Designing a minibinder for an HK97 gp10 family phage protein

How do you hold on to a surface that is greasy in the middle and charged around the rim? A binder needs nonpolar side chains to cover the grease, well-placed charges to answer the rim, and some way to use the exposed backbone of nearby strands. The target is an HK97 gp10 family phage protein from Candidatus Bathyarchaeota, and the sequence shown may be only one domain of it.

Target sequence: MDVAINVEAGFAFKLLKKLEGRIQEALKNPKLDREAIRILKQKTPVRTGRLRRSIRVIRKLGFIRQIGMLKYGWYLEKGVKPHMIFPKKAKALHFWTVTGEEVFTKRVKHPGIIPMRWISMGAREVRDRLHYMLKQLVTMGLRRDGLSLV

Starting binder, 71 residues: DEDEEYAKLMKKAKKKIKKSFNKLKKLIKEYLKNNDDDDDDDDDDLLIPIADELDELLVPLVEYAFIKFFQ

Predicted structure:
Amino acid sequence: MDVAINVEAGFAFKLLKKLEGRIQEALKNPKLDREAIRILKQKTPVRTGRLRRSIRVIRKLGFIRQIGMLKYGWYLEKGVKPHMIFPKKAKALHFWTVTGEEVFTKRVKHPGIIPMRWISMGAREVRDRLHYMLKQLVTMGLRRDGLSLV
Amino acid sequence: DEDEEYAKLMKKAKKKIKKSFNKLKKLIKEYLKNNDDDDDDDDDDLLIPIADELDELLVPLVEYAFIKFFQ
Repeated sequence: MDVAINVEAGFAFKLLKKLEGRIQEALKNPKLDREAIRILKQKTPVRTGRLRRSIRVIRKLGFIRQIGMLKYGWYLEKGVKPHMIFPKKAKALHFWTVTGEEVFTKRVKHPGIIPMRWISMGAREVRDRLHYMLKQLVTMGLRRDGLSLV
Repeated sequence: DEDEEYAKLMKKAKKKIKKSFNKLKKLIKEYLKNNDDDDDDDDDDLLIPIADELDELLVPLVEYAFIKFFQ
């Protein structure tokens, strides 16, 4: 047995010990969160600055997270079929039109929302970008341990 | 509920990582056995299969890590 074989055995042993930890550390990195949010904000419908600002990580446990936003964003994604709106406890629905007219009615037709699929379009870009970033983060972490994988 | 769904997704991701790590461990152990021979090959020949398995492992982890976004 020569020195080169001993170095290779030590490398393989060290890789076995370090790999899972470095992958988990990379998955926790907030750069992944920020990039996912950045991409989603780019895909957000232009006239909803409030929606764009609401896109955030609302829940994170270890490396698992959930991105949240105003419910309106999901309605734009999936659409809403036309339907009727009725008063729940009041005798009538009460609102003002854009011209300031006061309206009382027992029902109103909601015209629905055509699906925009903006989250689905963003998800493909997020997947590719974050996969690339994760590879870089894991590779960098292993290199700090002296474990270079091409 | 949401906490239970979240925990289930975390378990699935951890299980899939463990399976891929077992494959990696098998590849590394095979490398250790083969290096008892007169072979002059360097570490790069073993590292390519390990790097490929790592890449395959990482692809689904992004999707599992961001719940309700890719589903």

The target's site combines nonpolar helix residues such as F11, L15, L16, L19, I23, L27 and L130 with charged neighbors such as E20, R127 and K135. Two strand segments, around I64 to I67 and L147 to L149, lie alongside. The binder answers with two helices joined by an acidic loop and a short strand. At the start, its first helix lies along target residues A9 to I23, its strand sits near F11 and L149, and its second helix covers L130, L134 and A123.

Both the structures and the verdicts here come from computation, with binding effects predicted from modelled interfaces, and nothing has been measured. Each variant is compared with the running best and replaces it only if predicted to bind better.

The first variant makes two mutations, F to Y at position 21 and L to R at position 47. In the binder's first helix, F21 packs against target E20 and I23. In its strand, L47 packs against F11 and L149. What's the likely effect of the pair?

Prediction: Likely a gain in binding, so this variant becomes the running best. Y21 now rests on L19, while R47 stays against F11 and its side chain hydrogen-bonds to the backbone of S148. A plausible reason is that arginine can pair with exposed polar backbone where leucine cannot, though the two mutations aren't separated.

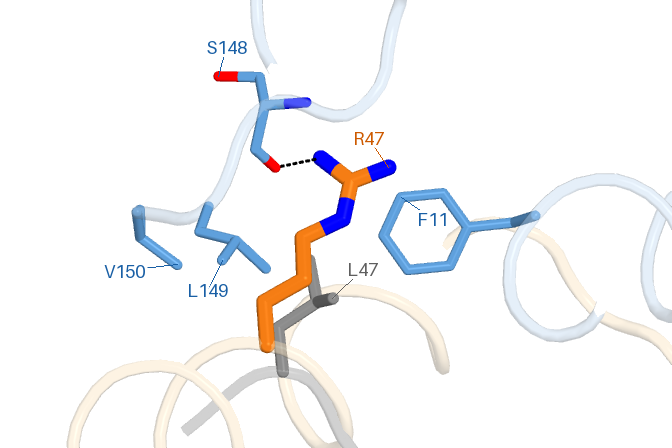
Close-up of L47R, with the old side chain in gray, the new one in orange and target residues F11, S148, L149 and V150 in blue. In every panel, a dashed line is a polar contact in that particular model; the text counts only contacts that most of the models share.

Now take L to K at position 61 and F to S at position 70, both in the second helix. L61 packs on target L27, and F70 covers A123, V126 and R127. In a hypothetical where the running best acquires both, which direction would binding move?

Prediction: Downward, most likely, and the running best stays. K61 forms a salt bridge with E20 and leans on I23, while S70 hydrogen-bonds to Q66. The whole pose shifts too. The likely cost is nonpolar contact, since small, polar serine can't replace phenylalanine's broad greasy face.

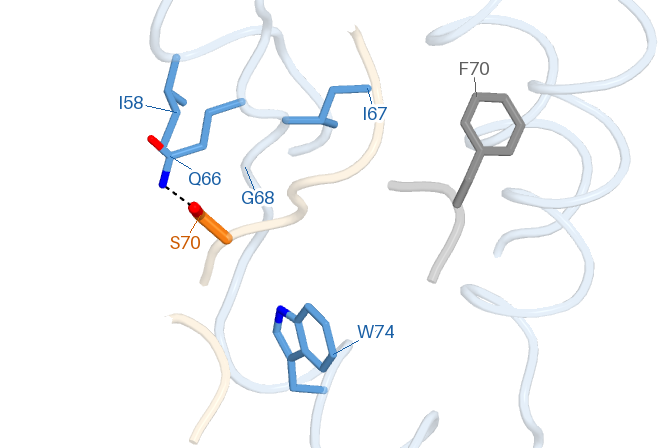
Close-up of F70S, with the old binder laid onto the new pose, near target residues I58, Q66, I67, G68 and W74.

The next variant trims both helices, with L to V at position 32 and V to A at position 62. L32 packs on target A9 and A12, and V62 on L130 and L134. True or false: these mutations strengthen binding to the target.

Prediction: False; binding gets weaker, and the running best is unchanged. V32 now meets F11, and A62 touches L130 and H131. Because the binder also shifts as a whole, the contacts don't show which mutation matters more.

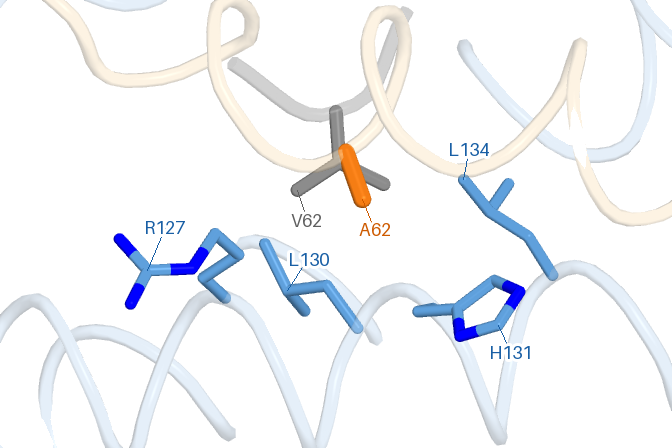
Close-up of V62A near target residues R127, L130, H131 and L134.

Consider Y to F at position 21, which restores the original residue, together with F to I at position 69. Y21 packs on target L19. F69, near the end of the second helix, packs on L40, I67, I119, A123 and V126. Is binding impaired by this pair?

Prediction: No, it's preserved, but with no gain the running best stays. F21 touches L19, E20 and I23, and I69 keeps all of its predecessor's partners except I119. Both new side chains are nonpolar, which probably lets them hold much the same greasy contacts.

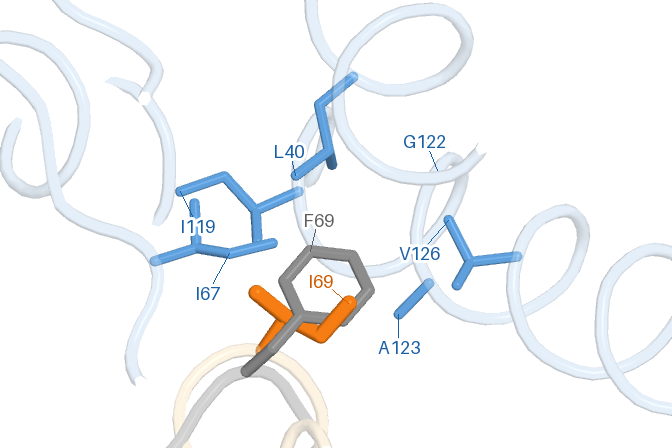
Close-up of F69I near target residues L40, I67, I119, G122, A123 and V126.

Two loop positions come next, D to G at 43 and I to R at 50. D43 has no steady contact with the target, whereas I50 packs on L149. What's the likely effect of changing both?

Prediction: Likely a loss in binding, and a large one, so the running best stays. The model no longer settles on a reliable pose, so new contacts can't be read. One plausible reason is that arginine puts a charge where a nonpolar side chain had met L149, but D43G could also contribute.

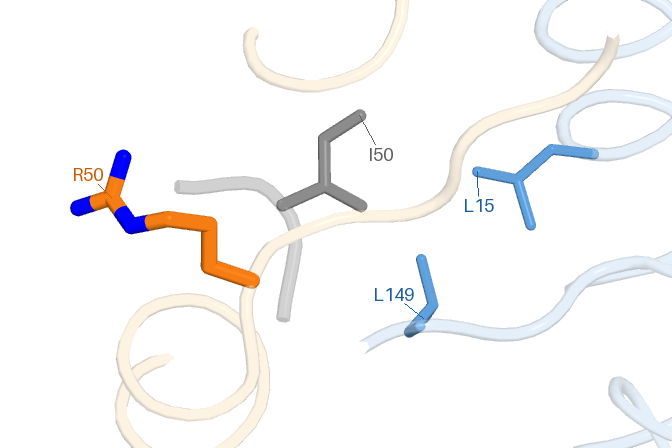
Close-up of I50R, with the variant laid onto the earlier design's pose, near target residues L15 and L149.

This variant combines L to A at position 32, D to L at position 43 and L to V at position 54. L32 packs on target A9 and A12, D43 has no steady partner, and L54, early in the second helix, packs on L19 and I23. Were the running best to acquire all three, which direction would binding move?

Prediction: Downward, most likely; the running best is kept. A32 makes only slight contact with A12, L43 still finds no steady partner, and V54 turns up against L149. Shorter side chains at 32 and 54 probably cover less of the greasy helix surface, but the three effects can't be separated.

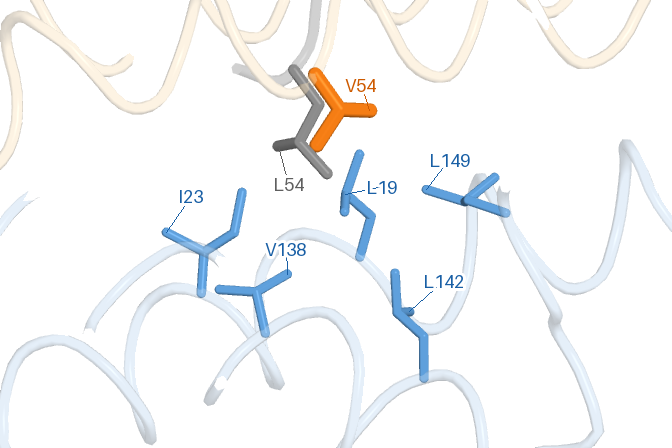
Close-up of L54V near target residues L19, I23, V138, L142 and L149.

Three mutations now fall in the second helix, L to I at position 61, F to V at position 66 and F to M at position 69. L61 packs on target L27. F66 covers L32, A36, R65, I67 and L130, while F69 reaches L40, I67, I119, A123 and V126. True or false: the trio strengthens binding to the target.

Prediction: True, binding improves, and the variant becomes the running best. I61 keeps L27, V66 moves to R127, and M69 packs on A36, R65 and I67. The pose shifts, and elsewhere E2 gains a salt bridge with K78. All three positions stay nonpolar, which may be why the rearrangement is tolerated, but the contacts don't reveal which mutation helps.

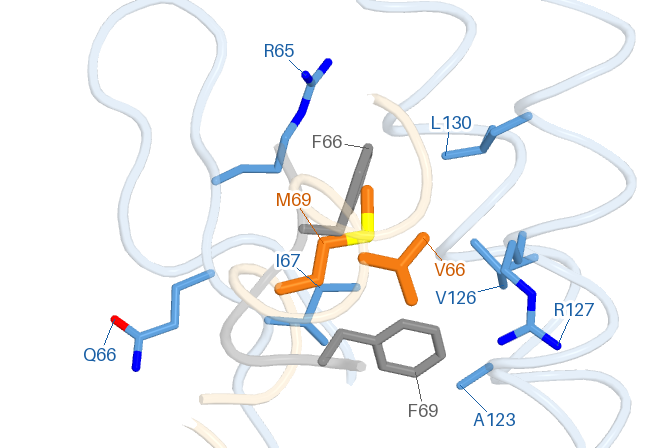
Close-up of F69M and F66V near target residues R65, Q66, I67, A123, V126, R127 and L130.

Next come L to A at position 32, seen before in other company, and A to M at position 65. In the current pose L32 packs on target F11 and A12, while A65 has no steady contact. Is binding impaired by this pair?

Prediction: Not at all; it's enhanced, and the variant is the new running best. A32 still touches F11 and A12, Y31 beside it gains F11 and L15, and M65 reaches L27. The added nonpolar contact from methionine is a likely contributor. L32A sat in a weaker variant earlier, so it can't be called helpful by itself.

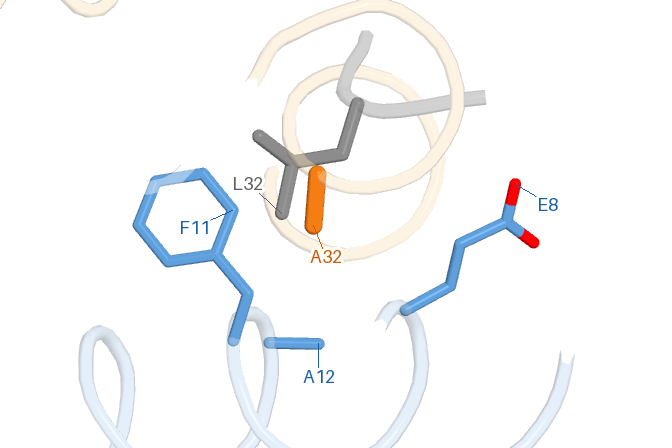
Close-up of L32A near target residues E8, F11 and A12.

Now three positions in the second helix change, V to A at 62, V to A at 66 and K to V at 68. V62 packs on target R127, L130 and H131, V66 on R127, and K68 on I64. What's the likely effect of all three?

Prediction: Likely no real change, so the running best stays. A62 keeps L130 and H131, A66 keeps R127, and V68 only grazes I64, R65 and Q66. Alanine is still nonpolar and seems to preserve enough contact at 62 and 66.

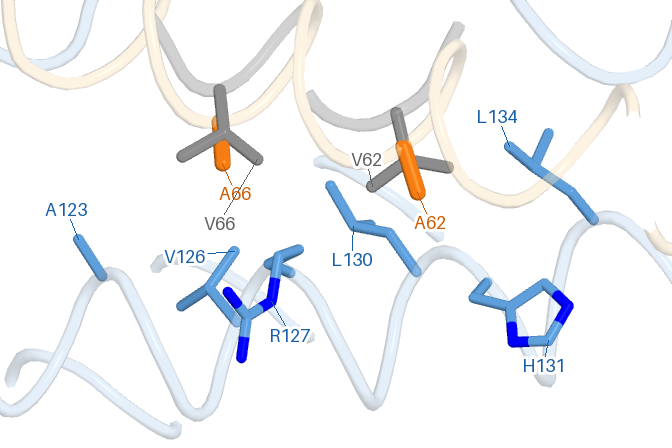
Close-up of V62A and V66A near target residues A123, V126, R127, L130, H131 and L134.

This variant has I to V at position 50, L to Q at position 54 and Y to F at position 64. I50 packs on target L149 and pairs backbone to backbone with V150. L54 packs on I23 and V138, and Y64 on I64. In a hypothetical where the running best acquires them all, which direction would binding move?

Prediction: Downward, most likely, and by a wide margin; the running best stays. V50 only brushes L149 and V150, Q54 moves to L149, and F64 packs on F63 and I64. The pose shifts as well. Putting a polar glutamine where leucine met I23 and V138 is a likely cost, though not an isolated one.

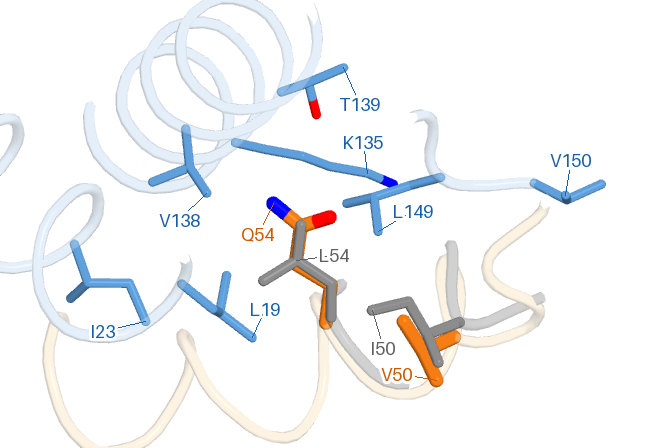
Close-up of L54Q and I50V near target residues L19, I23, K135, V138, T139, L149 and V150.

Here the mutations are A to V at position 32 and I to A at position 48. A32 packs on target F11 and A12. I48, in the binder's strand, packs on L15 and L147 and pairs through its backbone with S148 and V150. True or false: the two together strengthen binding to the target.

Prediction: False; binding gets weaker, and the running best stands. V32 turns to A9, and A48 loses steady contact altogether, backbone pairing included. Alanine is probably too small to fill isoleucine's place between L15 and L147.

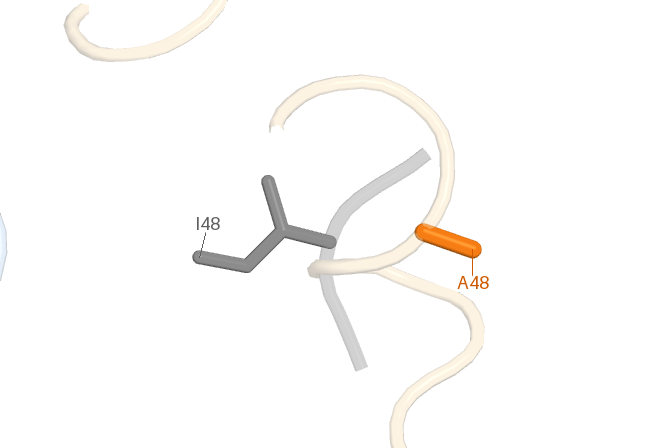
Close-up of I48A, with the old binder laid onto the new pose and no target residue close enough to be drawn.

Two acids arrive together, P to D at position 49 and I to E at position 61. P49 barely meets target V150, while I61 packs on L27. Is binding impaired by this pair?

Prediction: Yes, impaired, and badly; the running best stays. D49 has no steady contact, and E61 still lies against L27. That is the likely trouble, since a charged side chain gains little from a nonpolar leucine. P49D may add to the loss.

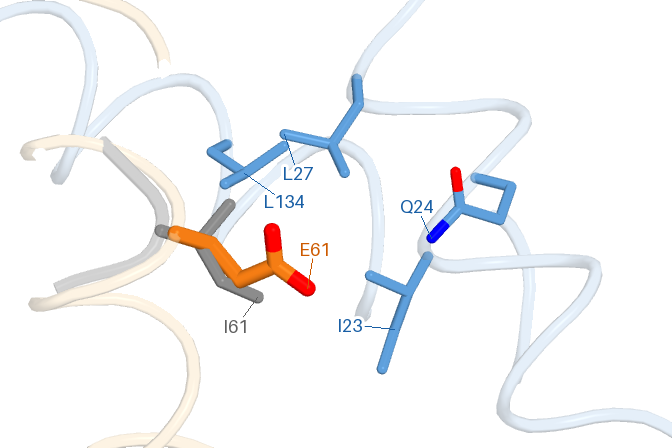
Close-up of I61E near target residues I23, Q24, L27 and L134.

At opposite ends of the second helix, A changes to T at position 51 and M to A at position 69. A51 packs on target L149 and V150 and pairs with V150 through its backbone. M69 packs on A36, R65 and I67 and pairs with R65 and I67 in the same way. What's the likely effect of both?

Prediction: Likely no real change, so the running best is kept. T51 retains its backbone pairing and adds a side-chain hydrogen bond to the backbone of V150. A69 keeps its backbone bonds and its packing on I67. Those surviving backbone bonds may explain the flat result.

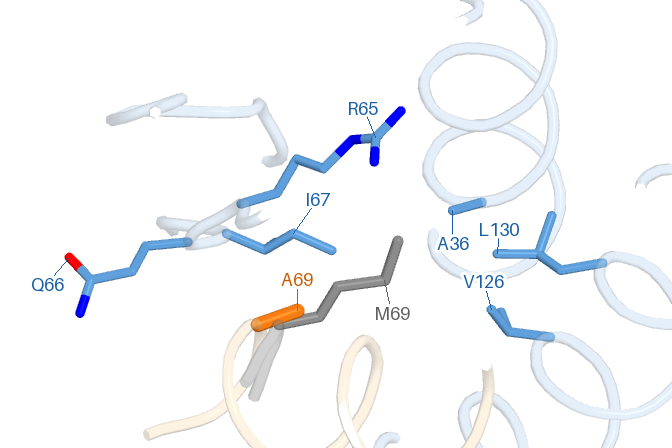
Close-up of M69A near target residues A36, R65, Q66, I67, V126 and L130.

The next variant combines D to S at position 45, D to H at position 55 and F to A at position 70. D45 packs on target G146 and S148. D55 hydrogen-bonds to H131 and forms a salt bridge with K135. F70 packs on L40, I67, W74, I119 and A123. If the running best takes on all three, which direction would binding move?

Prediction: Downward, most likely, and far; the running best stays. S45 keeps only G146, H55 loses the salt bridge, and A70 keeps just a backbone pairing with I67. Losing phenylalanine's large nonpolar surface is a likely cause, but the lost charge pair could matter too.

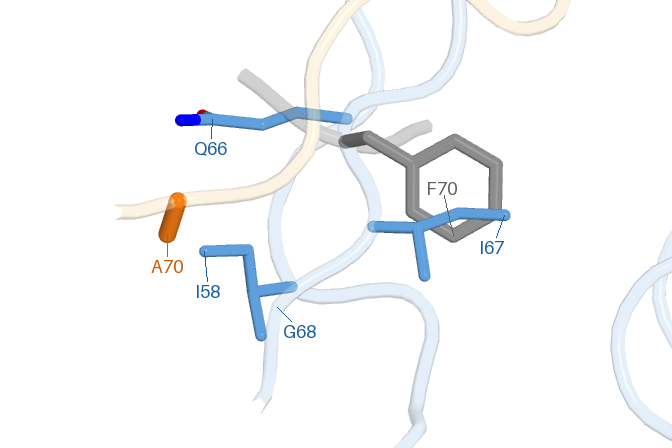
Close-up of F70A, with the old binder laid onto the new pose, near target residues I58, Q66, I67 and G68.

Now a larger side chain enters the first helix, with L to W at position 24, alongside D to N at position 36 in the loop. L24 packs on target L19, and D36 lightly touches F11. True or false: the pair strengthens binding to the target.

Prediction: False; binding gets weaker, and the running best stays. W24 actually touches more, meeting L19, E20 and I23, while N36 has no steady contact. Nearby, D37 loses its salt bridge with K14. That may contribute, but the contacts don't fully explain the result.

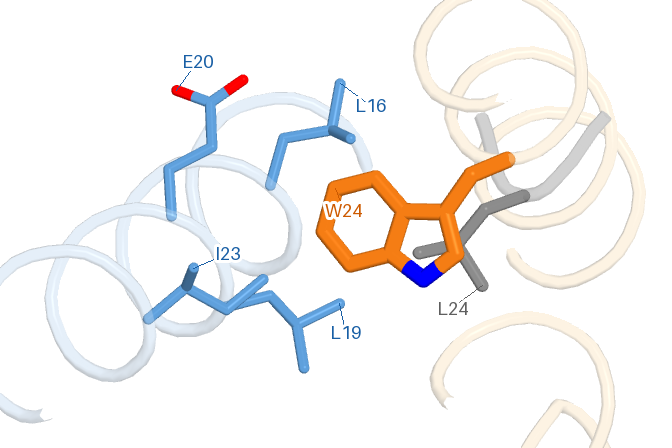
Close-up of L24W near target residues L16, L19, E20 and I23.

Finally, I changes to D at position 28 and L to E at position 46. I28, in the first helix, packs on target L15 and L16. L46, in the strand, packs on F11 and L147 and pairs through its backbone with G146 and S148. Is binding impaired by the two acids?

Prediction: Yes, impaired, and severely, so the running best is unchanged. D28 just grazes F11. E46 keeps its backbone pairing and L147 but loses F11. The likely reason is that both mutations put negative charge where nonpolar side chains had been packing.

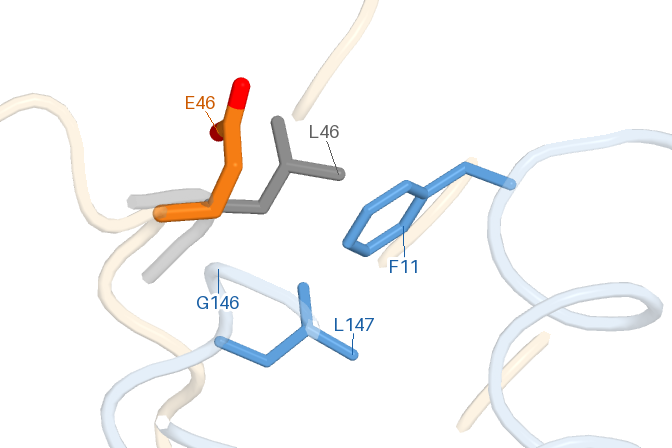
Close-up of L46E near target residues F11, G146 and L147.

The overall best is therefore the variant that brought in A32 and M65. It differs from the start by F21Y, L32A, L47R, L61I, A65M, F66V and F69M, and it is predicted to bind far better than the starting design, with a confidently modelled interface.

Final binder: DEDEEYAKLMKKAKKKIKKSYNKLKKLIKEYAKNNDDDDDDDDDDLRIPIADELDELLVPIVEYMVIKMFQ

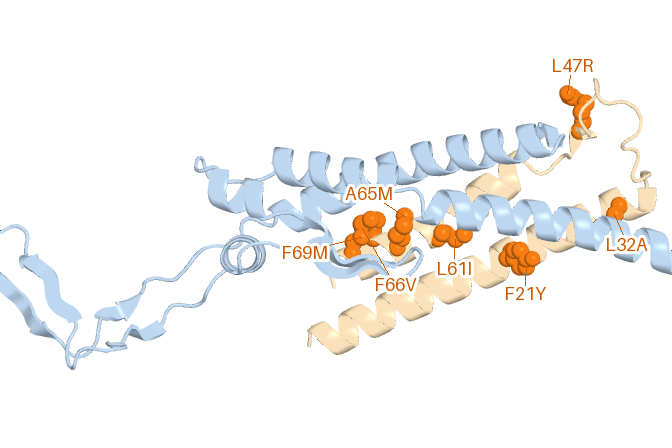
The whole final complex, with the target in pale blue, the binder in pale orange and the side chains that differ from the start as orange spheres.

What does this target want from a binder? Above all, the predictions favor nonpolar side chains facing its greasy helices. At position 61, leucine and isoleucine both serve against L27, while lysine and glutamate appear only in weaker variants. Position 70 favors phenylalanine, since serine and alanine each accompany a loss. Isoleucine at 28, 48 and 50 and leucine at 46 and 54 also look worth keeping, although every test there came with other mutations.

Size matters unevenly. Position 69 tolerates phenylalanine, isoleucine, methionine and alanine, and position 66 accepts valine or alanine. Position 62 is less clear, as alanine there appears in one weaker variant and one neutral one. Position 32 depends on its surroundings: alanine belongs to the best design but also to a weaker one, and valine appears only in losses. Methionine at 65 is a promising way to reach L27.

Polar groups earn their place at the edges. D55 answers H131 and K135, R47 came in with a predicted gain, and position 21 accepts tyrosine or phenylalanine. Backbone pairing with S148, V150, R65 and I67 is worth preserving, but E46 shows that it can survive in a much weaker variant.

What to avoid is charge pointed at the greasy center, and the assumption that more contact is always better, as W24 warns. Whether any of these designs binds in reality remains unknown.